# Side-chain replacements in a minibinder against a bS18 acetyltransferase

The site on [ribosomal protein bS18]-alanine N-acetyltransferase from Candidatus Izimaplasma poses a problem of mixed chemistry. Its strands, loops and helical edge place aromatic and aliphatic groups beside acidic and basic ones, so a binder must cover nonpolar surface without stranding charges. The starting design was a helical minibinder of 91 residues. All structures and binding outcomes here were computational predictions, and none was measured experimentally.

Target sequence: MNIQIRKMDLSDIPYVYQQEIKIFGKSLGEKTLYNEIMYNDMSRYFIALREGKRVGYIGCWLTLPNAEILNLFIEDRYRNQGYGTLLVKRVIEICRSEHIENITLEVRPSNTPAVELYKKLGFSAVTTRKQYYEDGEDALVMMYSIGVRI

Starting binder: MDFENLYEARAKLSPEEFAFLLFAEIIRDIREYWRQGKLSQEVLEEFYSEGVEALYEAQRSSPELPEEFVEELIDKLFKVLRSLREYVENN

Structure prediction before any mutation:
Amino acid sequence: MNIQIRKMDLSDIPYVYQQEIKIFGKSLGEKTLYNEIMYNDMSRYFIALREGKRVGYIGCWLTLPNAEILNLFIEDRYRNQGYGTLLVKRVIEICRSEHIENITLEVRPSNTPAVELYKKLGFSAVTTRKQYYEDGEDALVMMYSIGVRI
Amino acid sequence: MDFENLYEARAKLSPEEFAFLLFAEIIRDIREYWRQGKLSQEVLEEFYSEGVEALYEAQRSSPELPEEFVEELIDKLFKVLRSLREYVENN
């Protein structure tokens, strides 16, 4: 099985847009995705491919000394096969190389697979954002300290 | 900027980790404005002023946090805002 992770480019925008609508019911929008890729040198977006076929993506902002994971999805038929872990590990690897000391993210507490993935990779829950999502669910804020002792 | 959600986290984190989380909250608010097309020169200056005050307040609340650590975060905040200002000015 051939798995590749590469930088997202403009040709990926229709794919990401459609998958965000399908999976989340909403999207950042194609204009926002274009601006993130073209004009924001702090953003990092990566596409996961299985044998040349897109299976998911991750987006983050690197704002030294911090980074924030903003988006992560894997297509349903490819879930639970380690692709999400590979994408997050790629972000962690890049963060280490760019001297990021701390990574944060938000996730639905009800998204048990994602919460468990992040915990296994070293993230810990540190606070919540009340009624953050459109349906009133709180967001769990998780944090991974790369260079700072807890 | 509203940092009320950070209150409970302060007890769980080292002063440095809390400062990093506070910095992340500032960046998150800036990102929301940027993505909504709401950044302007005045908004960027407000984010800088409020962010600096919040970071110094964190230092005052945890004296063991070195001033140099906070000053470095303020420098990084300035660099983020400068990068976004160049985009705002050219678009």

Each set of replacements was made in the binder and compared with the working design, the best up to that point.

## 1. F20K and I27M

Both positions lay in helix 2. F20 rested against the target's P65, E101, N102 and V148, and I27 against its W61 and T63. The design ranked far worse. K20 formed a salt bridge with E101 but left N102 and V148, while M27 lost W61. Either a poorly placed charge or the loss of branched packing could have been responsible.

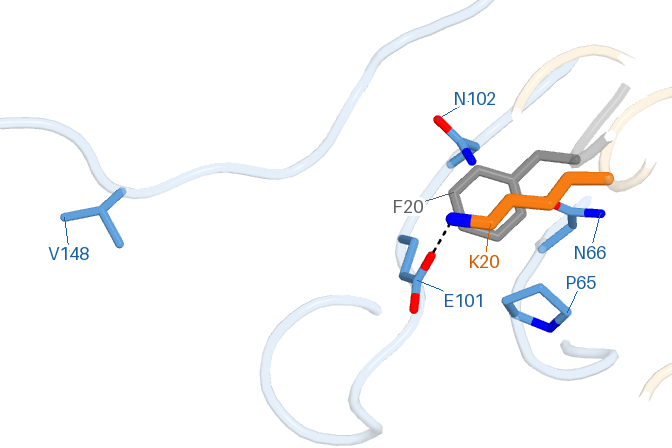
F20K near target P65, N66, E101, N102 and V148, with the old side chain gray, the new one orange and target residues blue. Dashes in these pictures mark polar contacts in a single prediction; the text counts only contacts that most of the models share.

## 2. R35F

R35, in helix 2, lay against the target's L28 and T32, with a salt bridge to E36 and a hydrogen bond to Y45. With phenylalanine there, the binder ranked better and became the working design. F35 gave up both polar links and packed against L28, T32 and E36, and the binder's W34 gained a hydrogen bond to E36. A ring probably suited this partly nonpolar patch more than a flexible, charged chain.

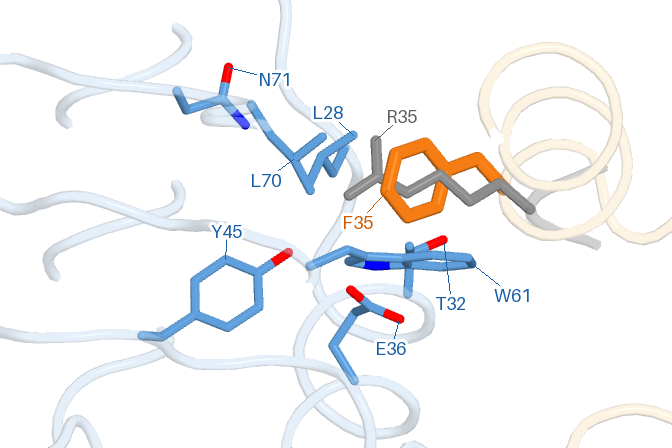
R35F among target L28, T32, E36 and Y45.

## 3. N5Y and N91H

N5, in helix 1, made hydrogen bonds with the target's T127 and T128, both involving backbone atoms. The terminal N91 had no steady contact. This pair ranked better and was carried forward alongside F35. Y5 lay across T127 and R129 and hydrogen-bonded to R129, H91 reached the target's Y39, and the binder's R28 gained a salt bridge with E68. Added ring contacts at both ends may have helped, although neither replacement was tested alone.

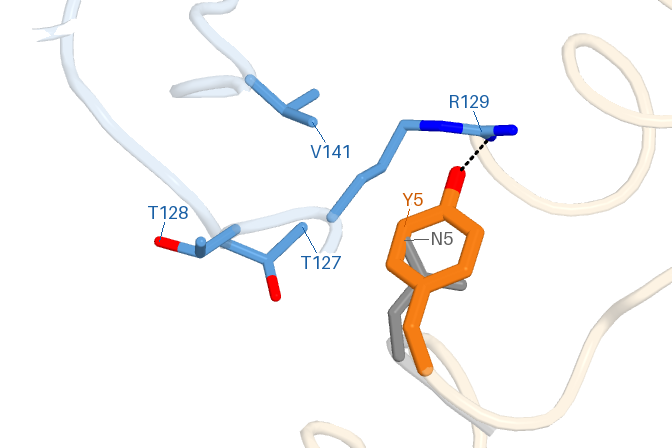
N5Y beside target T127, T128, R129 and V141.

## 4. S83K

S83, in helix 4, hydrogen-bonded to the target's D41. Lysine in its place ranked far worse. K83 found no steady partner, the binder shifted, and the links from binder I27 to W61 and from R28 to E68 were lost. Despite its complementary charge, lysine was probably too long to reproduce serine's close hydrogen bond.

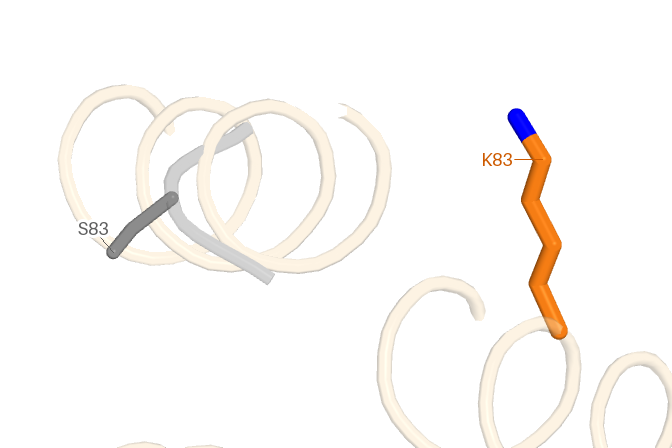
S83K with the two binders superimposed and no target residue near enough to draw.

## 5. K76R

K76, in helix 4, leaned on the target's L64 and P65. The ranking stayed about the same, and lysine was kept. R76 covered the same residues, suggesting that either long side chain could supply the packing.

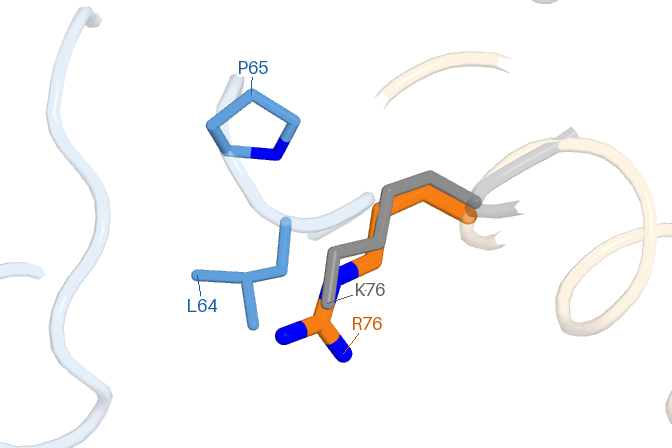
K76R beside target L64 and P65.

## 6. E25N

E25, in helix 2, formed a salt bridge with the target's R129. The asparagine design ranked about level and was not adopted. N25 only grazed R129, so the bridge apparently contributed little.

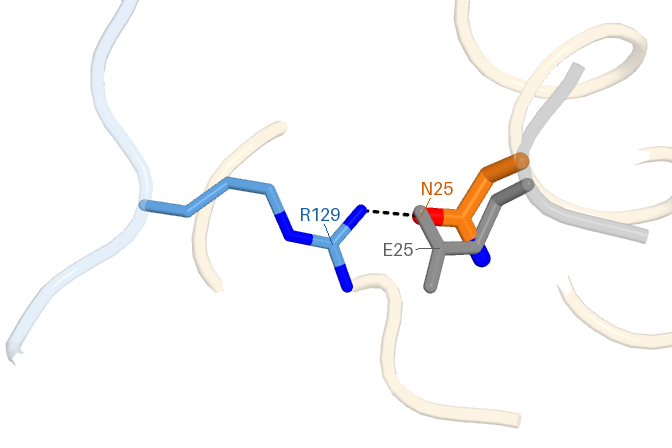
E25N next to target R129.

## 7. A11G and S83K

A11, in helix 1, had no steady target contact, while S83 bonded to the target's D41. Together the replacements ranked far worse. Neither new residue engaged the target, and the binder's L73 and K76 lost P65 and L64, respectively. Glycine may have loosened the helix, but S83K alone had already caused a large drop.

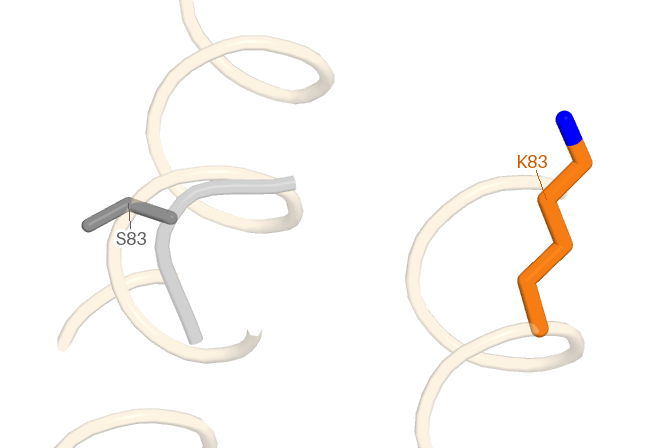
S83K in an overlay of the two binders, with no target residue within drawing range.

## 8. E8D and K76Y

E8, in helix 1, paired with the target's K130, and K76 lay on its L64 and P65. There was no appreciable change in rank, and the working design stood. The shorter D8 lost its salt bridge, Y76 retained both packing partners, and the binder's F69 and E72 picked up target R149. Unless these effects cancelled, neither original charge was essential.

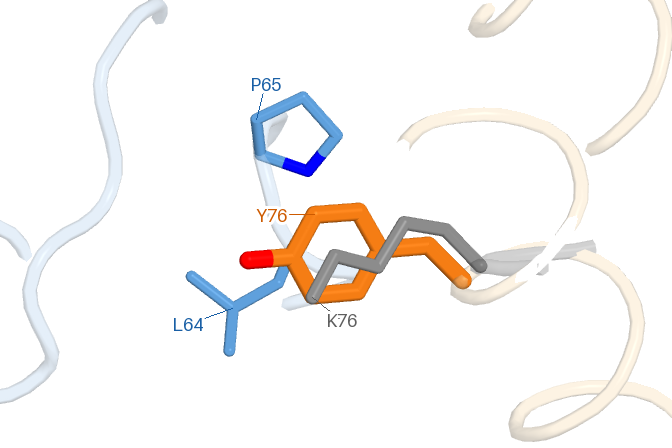
K76Y against target L64 and P65.

## 9. R31F

R31, in helix 2, ran along the target's W61 and L70 and formed a salt bridge with E68. This replacement ranked far worse. No reliable pose emerged, so contacts for F31 could not be assigned. Arginine had offered both a nonpolar stem and a charged tip, whereas a ring would plausibly leave E68 covered without that partner.

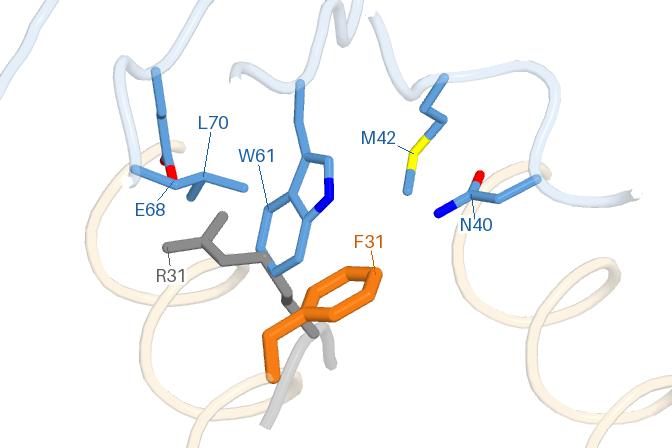
R31F with target N40, M42, W61, E68 and L70.

## 10. F23Y and L84F

F23, in helix 2, touched the target's P65, and L84, in helix 4, touched its M42. Enlarging both gave a design that ranked far worse. Y23 added T63 and N66, but F84 lost steady contact and the binder's R28 parted from E68. The added bulk at either position may have disturbed how the helices sat.

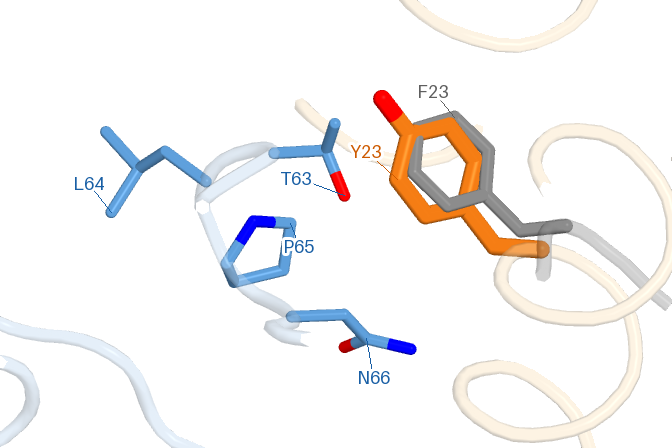
F23Y near target T63, L64, P65 and N66.

## 11. E25D

Here E25, the partner of the target's R129, was shortened to aspartate. The design ranked about the same and was set aside. D25 kept the bridge but sat near the target's like-charged E106. As with asparagine, the result suggested a tolerant position.

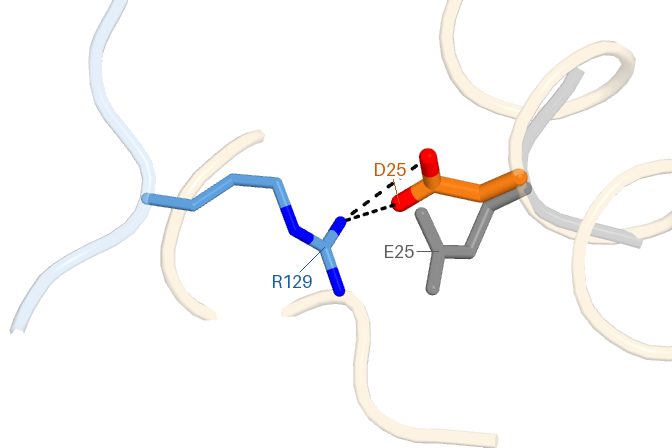
E25D next to target R129.

## 12. L13F and R31K

L13, in a loop, contacted the target's V126, while R31 engaged its W61, L70 and E68. The combination ranked worse. Both new residues kept these partners, so their contacts did not explain the decline. Lysine may have matched E68 less well than arginine's broad tip, but L13F could also have been responsible.

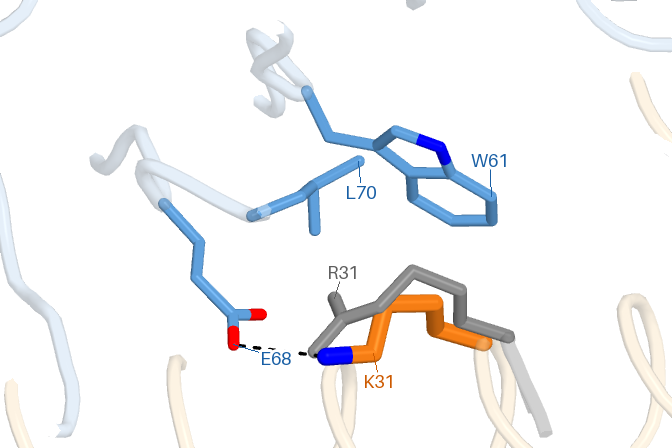
R31K among target W61, E68 and L70.

## 13. E17K

E17, in helix 2, only brushed the target's M143. Reversing its charge left the ranking essentially unchanged, and glutamate was retained. K17 packed against M143, but charge seemed unimportant here.

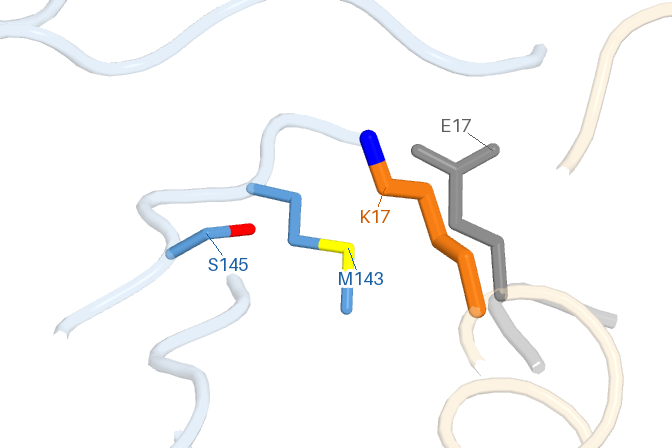
E17K near target M143 and S145.

## 14. F23Q and K76Y

F23 and K76 both touched the target's P65, and K76 also met L64. The resulting design ranked far worse. Q23 still reached P65, but the binder shifted, Y76 lost contact and binder R28 lost E68. Because K76Y had been tolerated in design 8, a polar residue at position 23 was the likelier cause, alone or in combination.

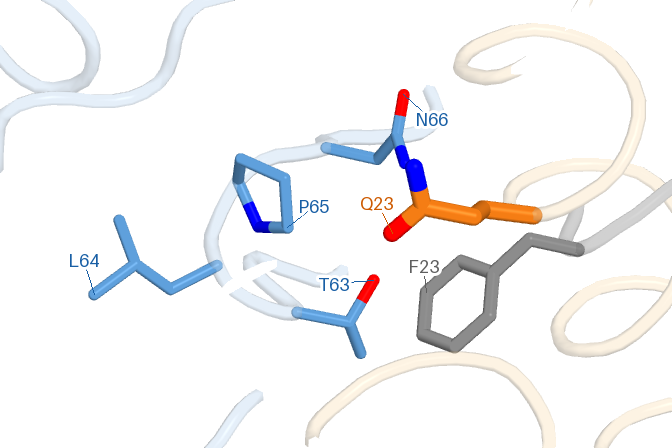
F23Q near target T63, L64, P65 and N66.

## 15. L21A and Y87Q

L21, in helix 2, rested on the target's M143, and Y87, in helix 4, on its Y39. With both replaced, the binder ranked worse. A21 scarcely reached M143, while Q87 stayed on Y39 and hydrogen-bonded to the backbone of Y39 and N40. Those bonds perhaps failed to offset the nonpolar surface removed at one or both positions.

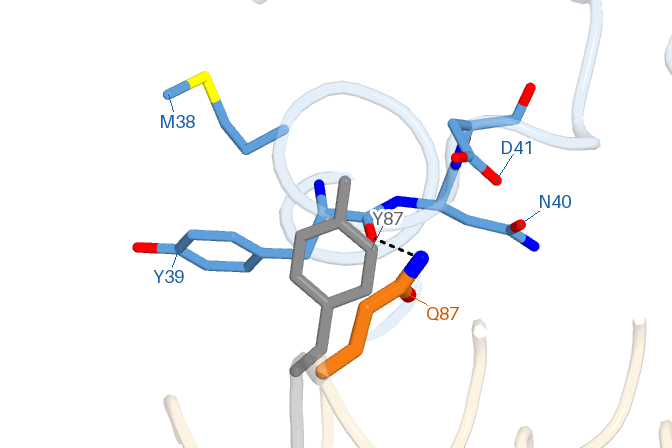
Y87Q beside target M38, Y39, N40 and D41.

## 16. Y5W and F20A

Y5 contacted the target's T127 and R129, and F20 its P65, N66, E101 and N102. The design ranked on a par with the working design and did not displace it. W5 kept only packing against R129, and A20 retained N102 and a backbone hydrogen bond to N66. The F20 ring thus seemed dispensable, unless tryptophan compensated, and its removal alone was unlikely to explain design 1.

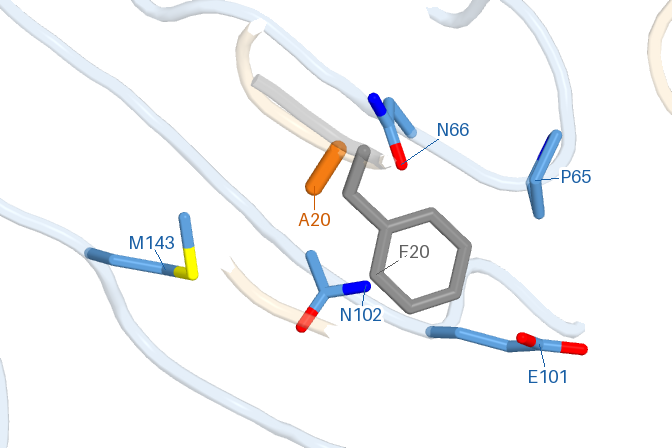
F20A with target P65, N66, E101, N102 and M143.

## What the predictions favored at this target

Design 3, carrying R35F, N5Y and N91H, was the best overall. It ranked better than the start and had a confidently predicted interface.

Final binder: MDFEYLYEARAKLSPEEFAFLLFAEIIRDIREYWFQGKLSQEVLEEFYSEGVEALYEAQRSSPELPEEFVEELIDKLFKVLRSLREYVENH

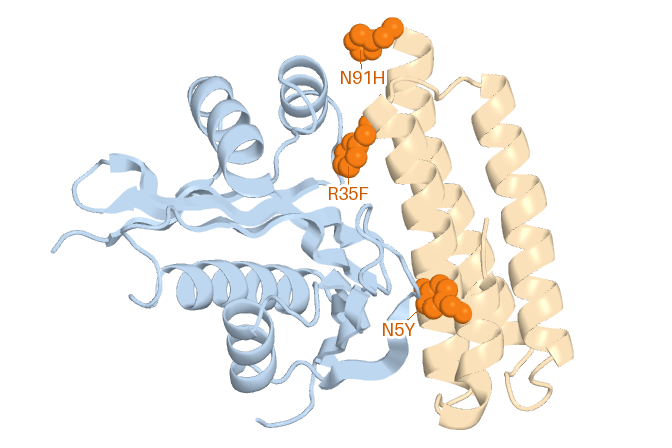
The final complex, with the target pale blue, the binder pale orange and side chains differing from the start as orange spheres.

The predictions favored arginine at binder position 31, spanning target W61, L70 and E68, phenylalanine at 35 over L28 and T32, and serine at 83 beside D41. Binder R28, paired with E68 and E106, and W34, against W61, also carried the modelled interface but were never replaced.

Paired replacements gave less certain support for aromatic residues at binder positions 5 and 91, and for keeping L21 on target M143, F23 on P65, I27 on W61, L84 on M42 and Y87 on Y39. Binder positions 8, 17, 25 and 76 appeared tolerant.

The clearest things to avoid were phenylalanine at 31 and lysine at 83, with caution also warranted over polar groups at 23. Overall, the predictions favored covering the target's nonpolar patches and pairing its E68, while peripheral salt bridges appeared to matter little.